Changing an antibody Fv against a bacterial 3-hydroxyacyl-ACP dehydratase

The target is a bacterial 3-hydroxyacyl-ACP dehydratase: MNIKGTFYFDPSDRIYAEHFPGNPVVPGSLIIHAFLKALKEEGINEEHYIIENFKFKEFVSPGEYTFNIEMLQDQMKCKLFKNNLDLTKPIVTGTIRK

The starting Fv, numbered sequentially along each chain, is: VH: QVQLQQSGAELVRPGTSVKISCKASGYDFTFLRIGWVKQRPGHGLEWIGDINPSTGNTNYNEKFKGKATLTADTSSSTAYMQLSSLTSEDSAVYFCATRSPAFKYWGQGTTLTVSS VL: DIQMTQSSSSFSVSLGDRTTITCKASEDVKGDLAWFQQKPGNAPRLLISGAKYLQTGVPSRFSGSGSGKDYTLSITSLQTEDVATYYCQQYDTPPRTFGGGTKLEIK

In silico complex, binder last:
Amino acid sequence: MNIKGTFYFDPSDRIYAEHFPGNPVVPGSLIIHAFLKALKEEGINEEHYIIENFKFKEFVSPGEYTFNIEMLQDQMKCKLFKNNLDLTKPIVTGTIRK
Amino acid sequence: QVQLQQSGAELVRPGTSVKISCKASGYDFTFLRIGWVKQRPGHGLEWIGDINPSTGNTNYNEKFKGKATLTADTSSSTAYMQLSSLTSEDSAVYFCATRSPAFKYWGQGTTLTVSS
Amino acid sequence: DIQMTQSSSSFSVSLGDRTTITCKASEDVKGDLAWFQQKPGNAPRLLISGAKYLQTGVPSRFSGSGSGKDYTLSITSLQTEDVATYYCQQYDTPPRTFGGGTKLEIK
């Protein structure tokens, strides 16, 4: 099963300007939190998760991104994409385990 | 451009059911939840529920469980809301909207009139 | 359920004035707060998400602020096209509840 959706990291958020003025970057912890919130919205809300092997192939600028979470038995494989149709080139990958 | 086009106004009798459609265009339908909102004349806005088209998973406002049934057809990029056992309290304008996480793109609304 | 209270149901305001609309949540909504504008016969329009993040195409005279349970929409230099009903909505915890609305009128 694949959970699909869109994240919006607001370009006007002051937190991005404070980290990289003039070229803001979304913190990796905020991206992981966005995946956890997406899981909760689908009724998946465990007491504890193990966060594994998150790889950031590019800096993530504020803006709109699409995501996919592939649901396996005890693993949730997370992918973040630029808002385009090429779903073979994720810019973030990682695993959330129960 | 993201657009949501709703089906036309409905005039129905109490005790019947109605199915309102919400056709999406301008984006990949599976990537945005579709939410539904009720507005009665002179009243505010009530969230009914939403659906993830990629999974079919729904979240309902408890007030509308048993009243509303949300479905999505990915082949036609169309979300549906069925309202059952209609009463005069169901007379309202119903909106669909995309959710990510705020309701950004809205349909034009569908007026439902339940007349005895 | 988280109740969203807009204490004023209507305001009469002069053109060019500044006005504020308040929204109080019964529980902390952690800044997951939207503001909508609605004119008669139209769908609501998203103005602000995340309590303070202005949507593209919304005039800069609109701003949002607040945290926790208390949120404010401000309109500076009121224009005729700003006459509408304004709703807050929390989207932290289902059900995603709306405030009762505040209607702005020209005095």

Every structure here is a prediction, and every verdict on binding is computed from those structures rather than measured.

The first trial makes the change heavy p.Arg99Lys in CDR-H3, where the arginine forms a salt bridge with target Glu41. My read on the prediction is a probable loss in affinity, so the starting design remains the parent, the best design so far. The variant cannot be placed reliably on the target. Since lysine keeps the charge, arginine's longer reach or broader hydrogen-bonding group may be what matters.

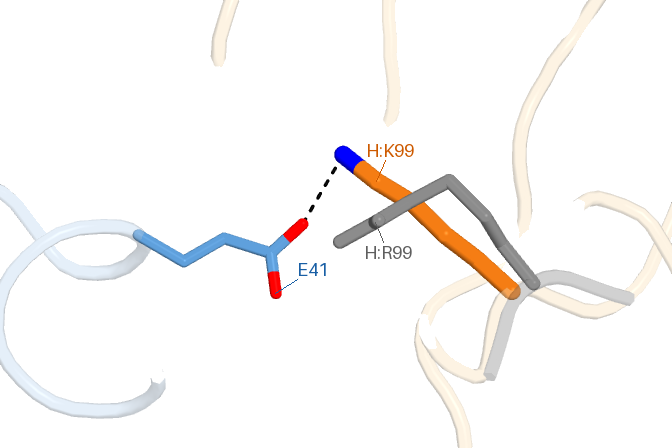
Heavy p.Arg99Lys beside target Glu41, with the old side chain gray, the new one orange and the target blue. Each close-up shows one of several predicted models, with close polar atoms joined by dashes; the text counts only contacts that most of the models share.

Next comes heavy p.Asn52Phe in CDR-H2. The asparagine hydrogen-bonds to the backbone of target Lys4 and to target Glu42, against which it also rests. Following this change, the Fv is predicted to bind more weakly, and we keep the parent. No dependable binding geometry emerges, plausibly because a phenyl ring cannot replace those hydrogen bonds.

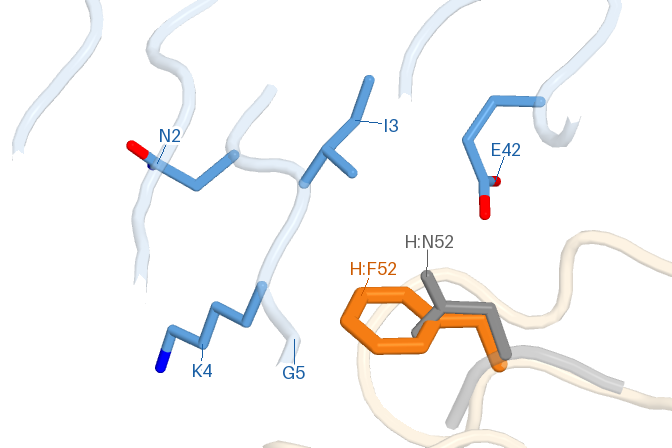
Heavy p.Asn52Phe, laid onto the parent's pose, near target Ile3, Lys4 and Glu42.

In the same loop, heavy p.Asn57His replaces another asparagine that hydrogen-bonds to target Glu42. The model suggests that this leaves affinity higher than before, and the variant becomes the parent. Histidine bonds to the backbone of Glu42 and lies against that residue, so its ring probably helps by combining polarity with packing. Elsewhere, heavy Arg99 switches its salt bridge from target Glu41 to Glu64, and heavy Phe31 loses a backbone hydrogen bond to target Thr6.

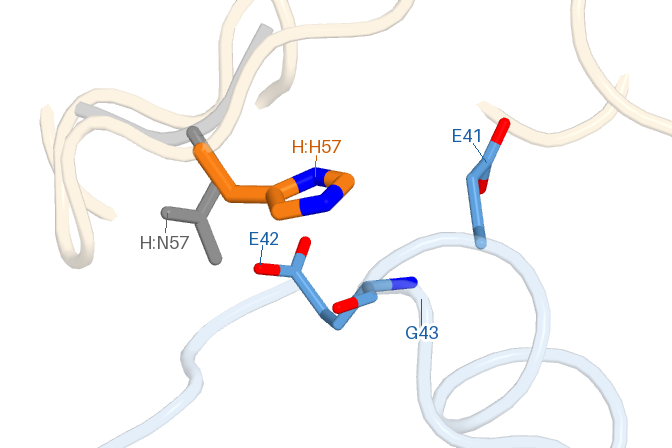
Heavy p.Asn57His with target Glu41, Glu42 and Gly43.

Heavy Phe31, in CDR-H1, lies against target Lys4, Gly5, Thr66 and Leu87. If we introduce heavy p.Phe31Trp, we can expect looser binding, so the parent stays. Tryptophan keeps those neighbors and also reaches target Phe67. The contacts do not explain the loss, but they show that touching more of the target need not help.

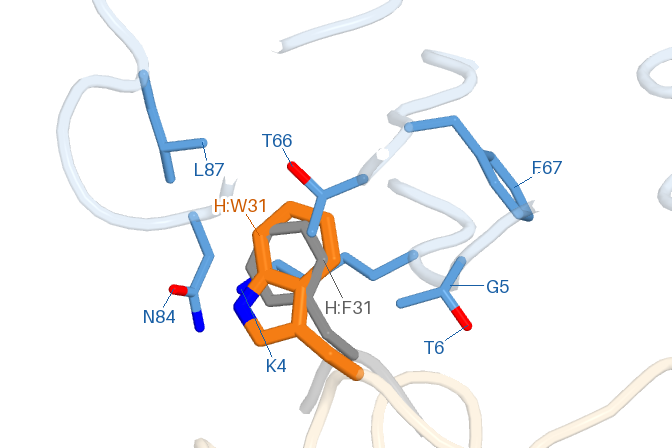
Heavy p.Phe31Trp among target Lys4, Gly5, Thr66, Phe67 and Leu87.

The fifth trial pairs heavy p.His57Leu with light p.Arg96Lys. The histidine holds target Glu42, while the arginine, in CDR-L3, forms a salt bridge with target Glu41. The model's output is greatly impaired binding, and neither change is kept. The variant has no trustworthy placement. Leucine cannot make histidine's hydrogen bond and lysine presents its charge differently, so either could be responsible.

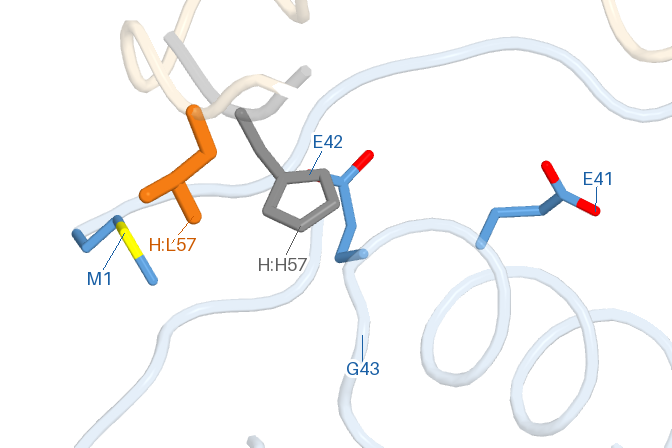
Heavy p.His57Leu near target Met1, Glu41, Glu42 and Gly43.

Now we combine heavy p.Asn59His in CDR-H2 with light p.Ser49Leu in the framework. The asparagine bonds to the backbone of target Glu41, and the serine grazes target Asp10. I read the prediction as probably no real difference in affinity, and the parent stands. Histidine keeps the backbone bond and adds packing against Glu41, while leucine meets target Tyr8. Among other rearrangements, heavy Ser100 gains a hydrogen bond to target Thr6 and light Tyr53 loses its bond to target Asp13, so gains and losses may cancel.

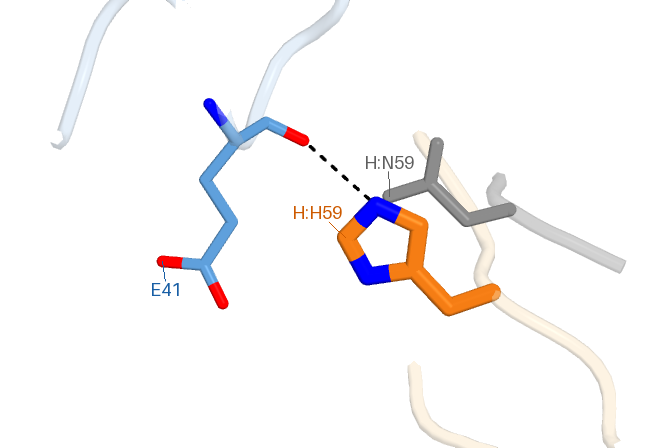
Heavy p.Asn59His beside target Glu41.

Light p.Tyr53Asn alters a CDR-L2 residue that covers target Asp10, Ser12 and Asp13 and hydrogen-bonds to Asp13. Following this change, the modelled Fv binds more strongly, and we carry it forward. Asparagine still touches both aspartates, without the hydrogen bond or the Ser12 contact. A small polar side chain may suit this acidic loop better than a bulky ring, although the contacts alone do not account for the gain.

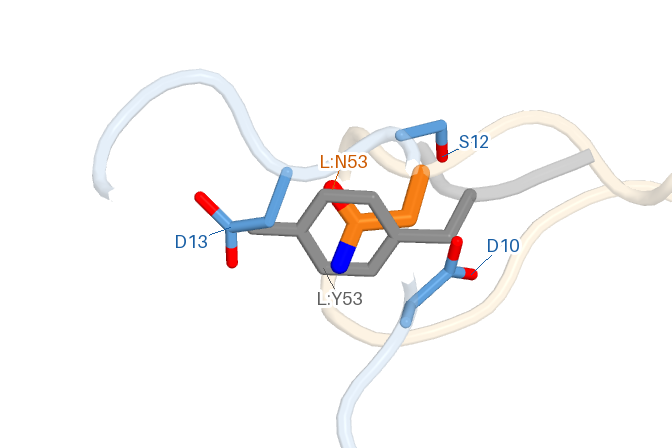
Light p.Tyr53Asn with target Asp10, Ser12 and Asp13.

The eighth trial joins heavy p.Ser54Ala, light p.Tyr91Phe and light p.Arg96Gln. The serine touches target Lys4 and bonds to its backbone, the tyrosine just brushes target Lys37, and the arginine pairs with target Glu41. The model puts affinity far lower than before, so the parent is retained. No reliable complex is available to inspect. Each change removes a hydroxyl or a charge, and the lost charge is a reasonable suspect, though it is not tested alone.

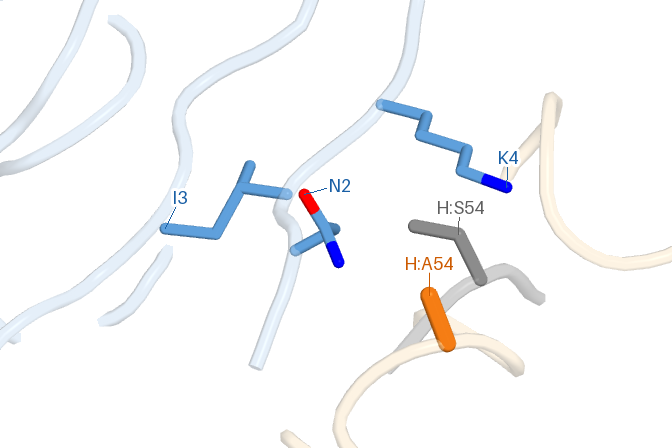
Heavy p.Ser54Ala beside target Asn2, Ile3 and Lys4.

Consider heavy p.Leu32His together with heavy p.Asn52Arg. The CDR-H1 leucine scarcely reaches target Thr6, while the asparagine links the target's Lys4 backbone and Glu42. If we introduce both, the prediction is tighter binding, and we have a new parent. Heavy His32 hydrogen-bonds to target Thr6. Heavy Arg52 keeps the backbone bond, rests against target Ile3 and Glu42, and forms a salt bridge with the latter, while heavy Ser54 lets go of target Lys4. Set beside the phenylalanine trial, this suggests that heavy position 52 accepts a large residue if it offers suitable polar bonds, but we cannot divide the credit between the two changes.

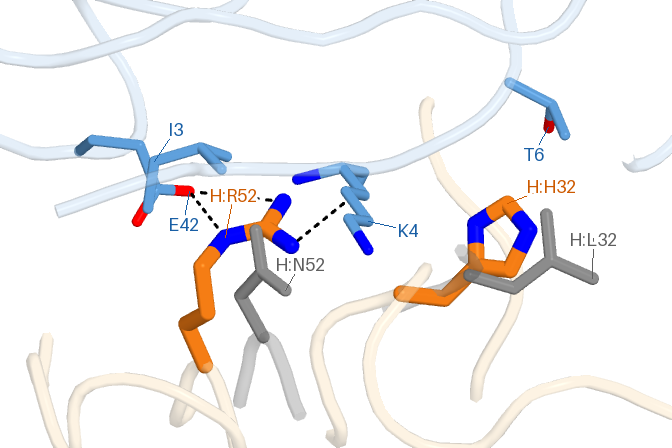
Heavy p.Asn52Arg and p.Leu32His with target Ile3, Lys4, Thr6 and Glu42.

Heavy p.Pro101Asn changes a CDR-H3 residue with no persistent target contact. The model returns severely impaired binding, and proline stays. Asparagine only skims target Tyr8. The light chain gains some packing, while heavy Arg33 loses its bond to the backbone of target Glu41. These shifts hardly explain so large a loss; proline may instead hold the loop in a useful shape.

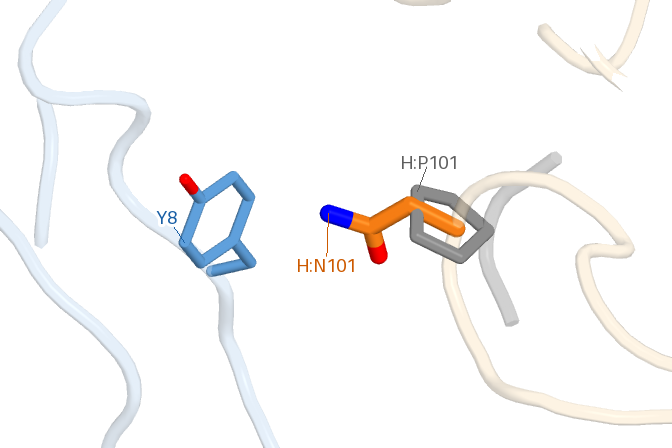
Heavy p.Pro101Asn near target Tyr8.

Heavy p.Thr55Ser trims a methyl group from a CDR-H2 residue resting against target Met1. My reading of the model is a probable loss in affinity, so we keep threonine. Serine still touches Met1, but the hydrogen bond between heavy His32 and target Thr6 disappears. The branched side chain may help seat the heavy-chain loops.

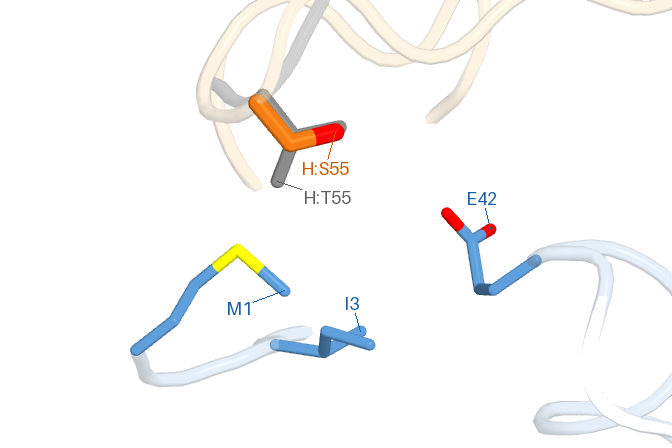
Heavy p.Thr55Ser with target Met1, Ile3 and Glu42.

Light p.Pro94Leu replaces a CDR-L3 proline that sits against target Lys40. After this change, the Fv is computed to bind far more weakly, and the parent stands. Leucine finds no lasting contact, and neighboring light Thr93 loses its hydrogen bond to Lys40. Proline's rigid ring probably positions this loop against the target helix.

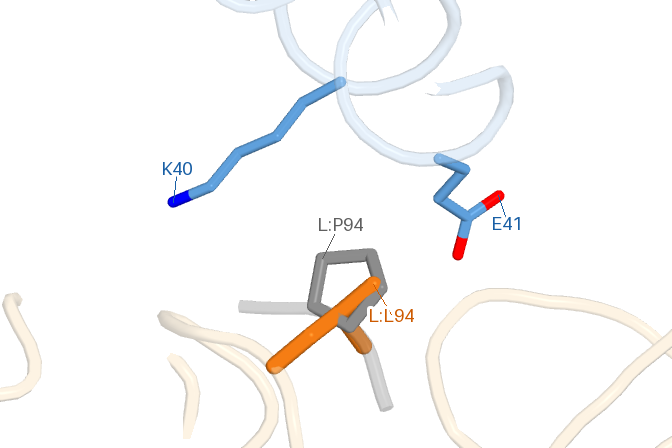
Light p.Pro94Leu beside target Lys40 and Glu41.

The thirteenth trial combines heavy p.Thr30Asn, at a CDR-H1 residue in marginal contact with target Lys4, and light p.Arg96Ala, at the salt bridge to target Glu41. The model suggests that affinity ends up much lower, so both are dropped. Neither new residue holds onto the target, and the Fv shifts, with heavy Arg99 leaving target Glu64 for Glu41. All three variants that replace light Arg96 fare much worse, which implicates that arginine, although each carries other changes.

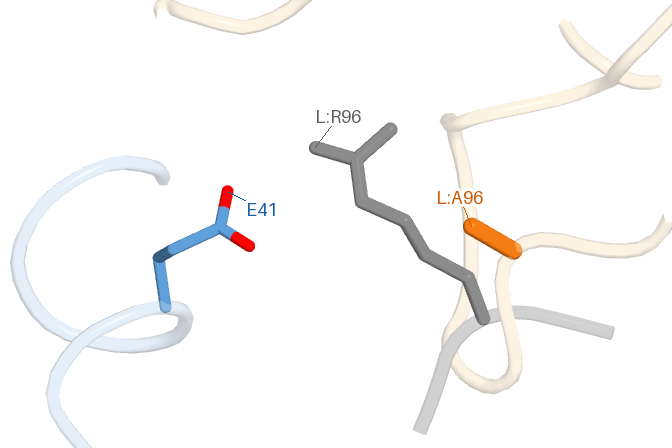
Light p.Arg96Ala near target Glu41.

Next we take heavy p.Phe31Tyr, p.His57Arg and p.Arg99Gln together. In the parent, the phenylalanine contacts target Lys4, Gly5, Thr6 and Thr66, the histidine holds target Glu42, and the arginine pairs with target Glu64. If we introduce all three, we can expect much looser binding, and the parent remains. Heavy Arg57 gains a salt bridge to target Glu42, but heavy Tyr31 retains only target Lys4 and Gly5, and heavy Gln99 merely grazes target Glu41. Losing heavy Arg99 may contribute, as the first trial would suggest.

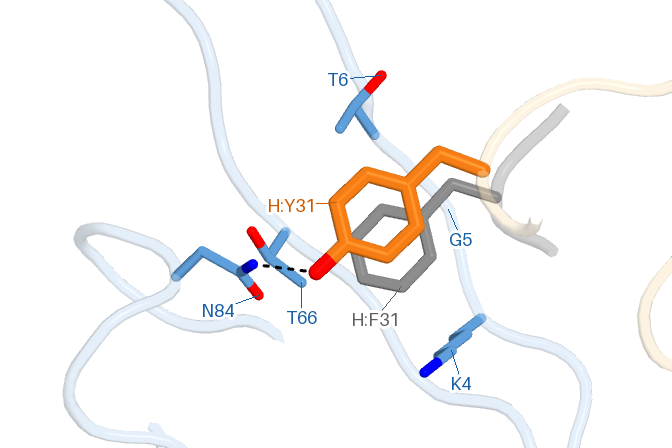
Heavy p.Phe31Tyr with target Lys4, Gly5, Thr6 and Thr66.

Another trial combines heavy p.Phe31Leu, heavy p.Asn59Met and light p.Asn53Ala. The phenylalanine has the contacts just described, heavy Asn59 bonds to the backbone of target Glu41, and light Asn53 now only brushes target Asp10 and Asp13. The model reports greatly impaired binding, and none is carried forward. Leucine gives up target Thr66, methionine trades the hydrogen bond for contact with target Gly43, and alanine skims target Asp10. Heavy Arg33 and light Thr93 also lose hydrogen bonds to the target helix. A disturbed grip there may be the cause, even though other bonds form.

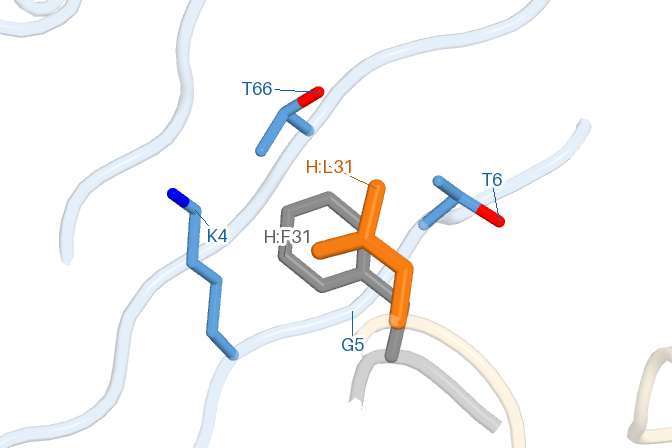
Heavy p.Phe31Leu against target Lys4, Gly5, Thr6 and Thr66.

Heavy p.Phe31Leu now appears with heavy p.Asp28Gln and p.Ile34Val, all in CDR-H1. Of the old residues, only the phenylalanine consistently touches the target, at Lys4 through Thr6 and at Thr66. My read on this prediction is a probable gain in affinity, and all three are kept. Leucine covers Lys4 through Thr6, glutamine just reaches target Asn83, and valine makes no regular contact. Heavy His32 and Arg33 lose hydrogen bonds, so the contacts do not explain the gain. Leucine is evidently acceptable here, which hints that its companions caused the previous trial's loss.

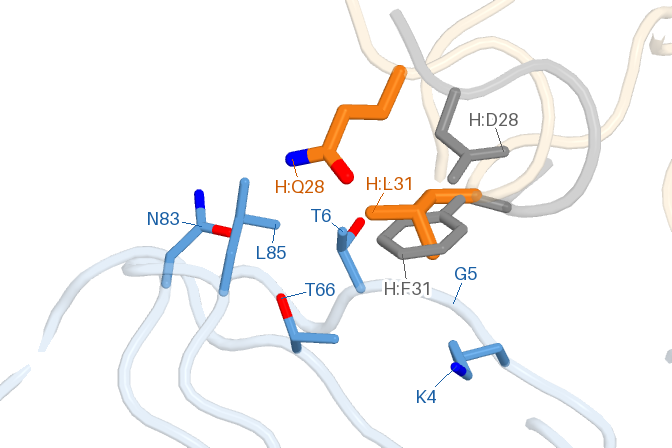
Heavy p.Phe31Leu and p.Asp28Gln with target Lys4, Gly5, Thr6, Thr66 and Asn83.

This variant is the best overall, with a confidently modelled interface and far better predicted binding than the start. It carries heavy p.Asp28Gln, p.Phe31Leu, p.Leu32His, p.Ile34Val, p.Asn52Arg and p.Asn57His, plus light p.Tyr53Asn.

Its sequence is: VH: QVQLQQSGAELVRPGTSVKISCKASGYQFTLHRVGWVKQRPGHGLEWIGDIRPSTGHTNYNEKFKGKATLTADTSSSTAYMQLSSLTSEDSAVYFCATRSPAFKYWGQGTTLTVSS VL: DIQMTQSSSSFSVSLGDRTTITCKASEDVKGDLAWFQQKPGNAPRLLISGAKNLQTGVPSRFSGSGSGKDYTLSITSLQTEDVATYYCQQYDTPPRTFGGGTKLEIK

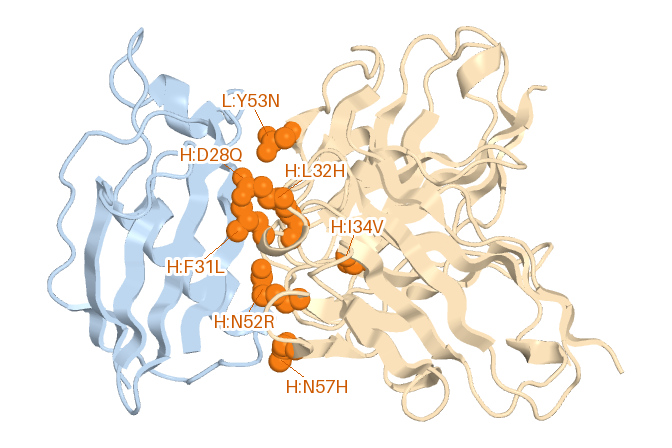
The whole final complex, with the target pale blue, the Fv pale orange and side chains that differ from the start as orange spheres.

The predictions favor a binder that surrounds target Glu41 and Glu42 with arginines and hydrogen-bond donors. Heavy Arg33, heavy Arg52 and light Arg96 supply salt bridges, heavy His57 and Asn59 bond to the backbone, and heavy Arg99 pairs with target Glu64. Light Asp32 and Asp92 meet the same helix's positive residues, target Lys37 and Lys40. Beyond the helix, the favored designs put leucine or phenylalanine at heavy position 31 and histidine at heavy position 32, along target Lys4 through Thr6, and a small polar asparagine at light position 53 near target Asp10.

The predictions also favor keeping heavy Thr55, heavy Pro101 and light Pro94, probably for loop shape. They argue against tryptophan at heavy position 31, phenylalanine at heavy position 52, and replacing heavy Arg99 or, less directly, light Arg96, even with a lysine of the same charge.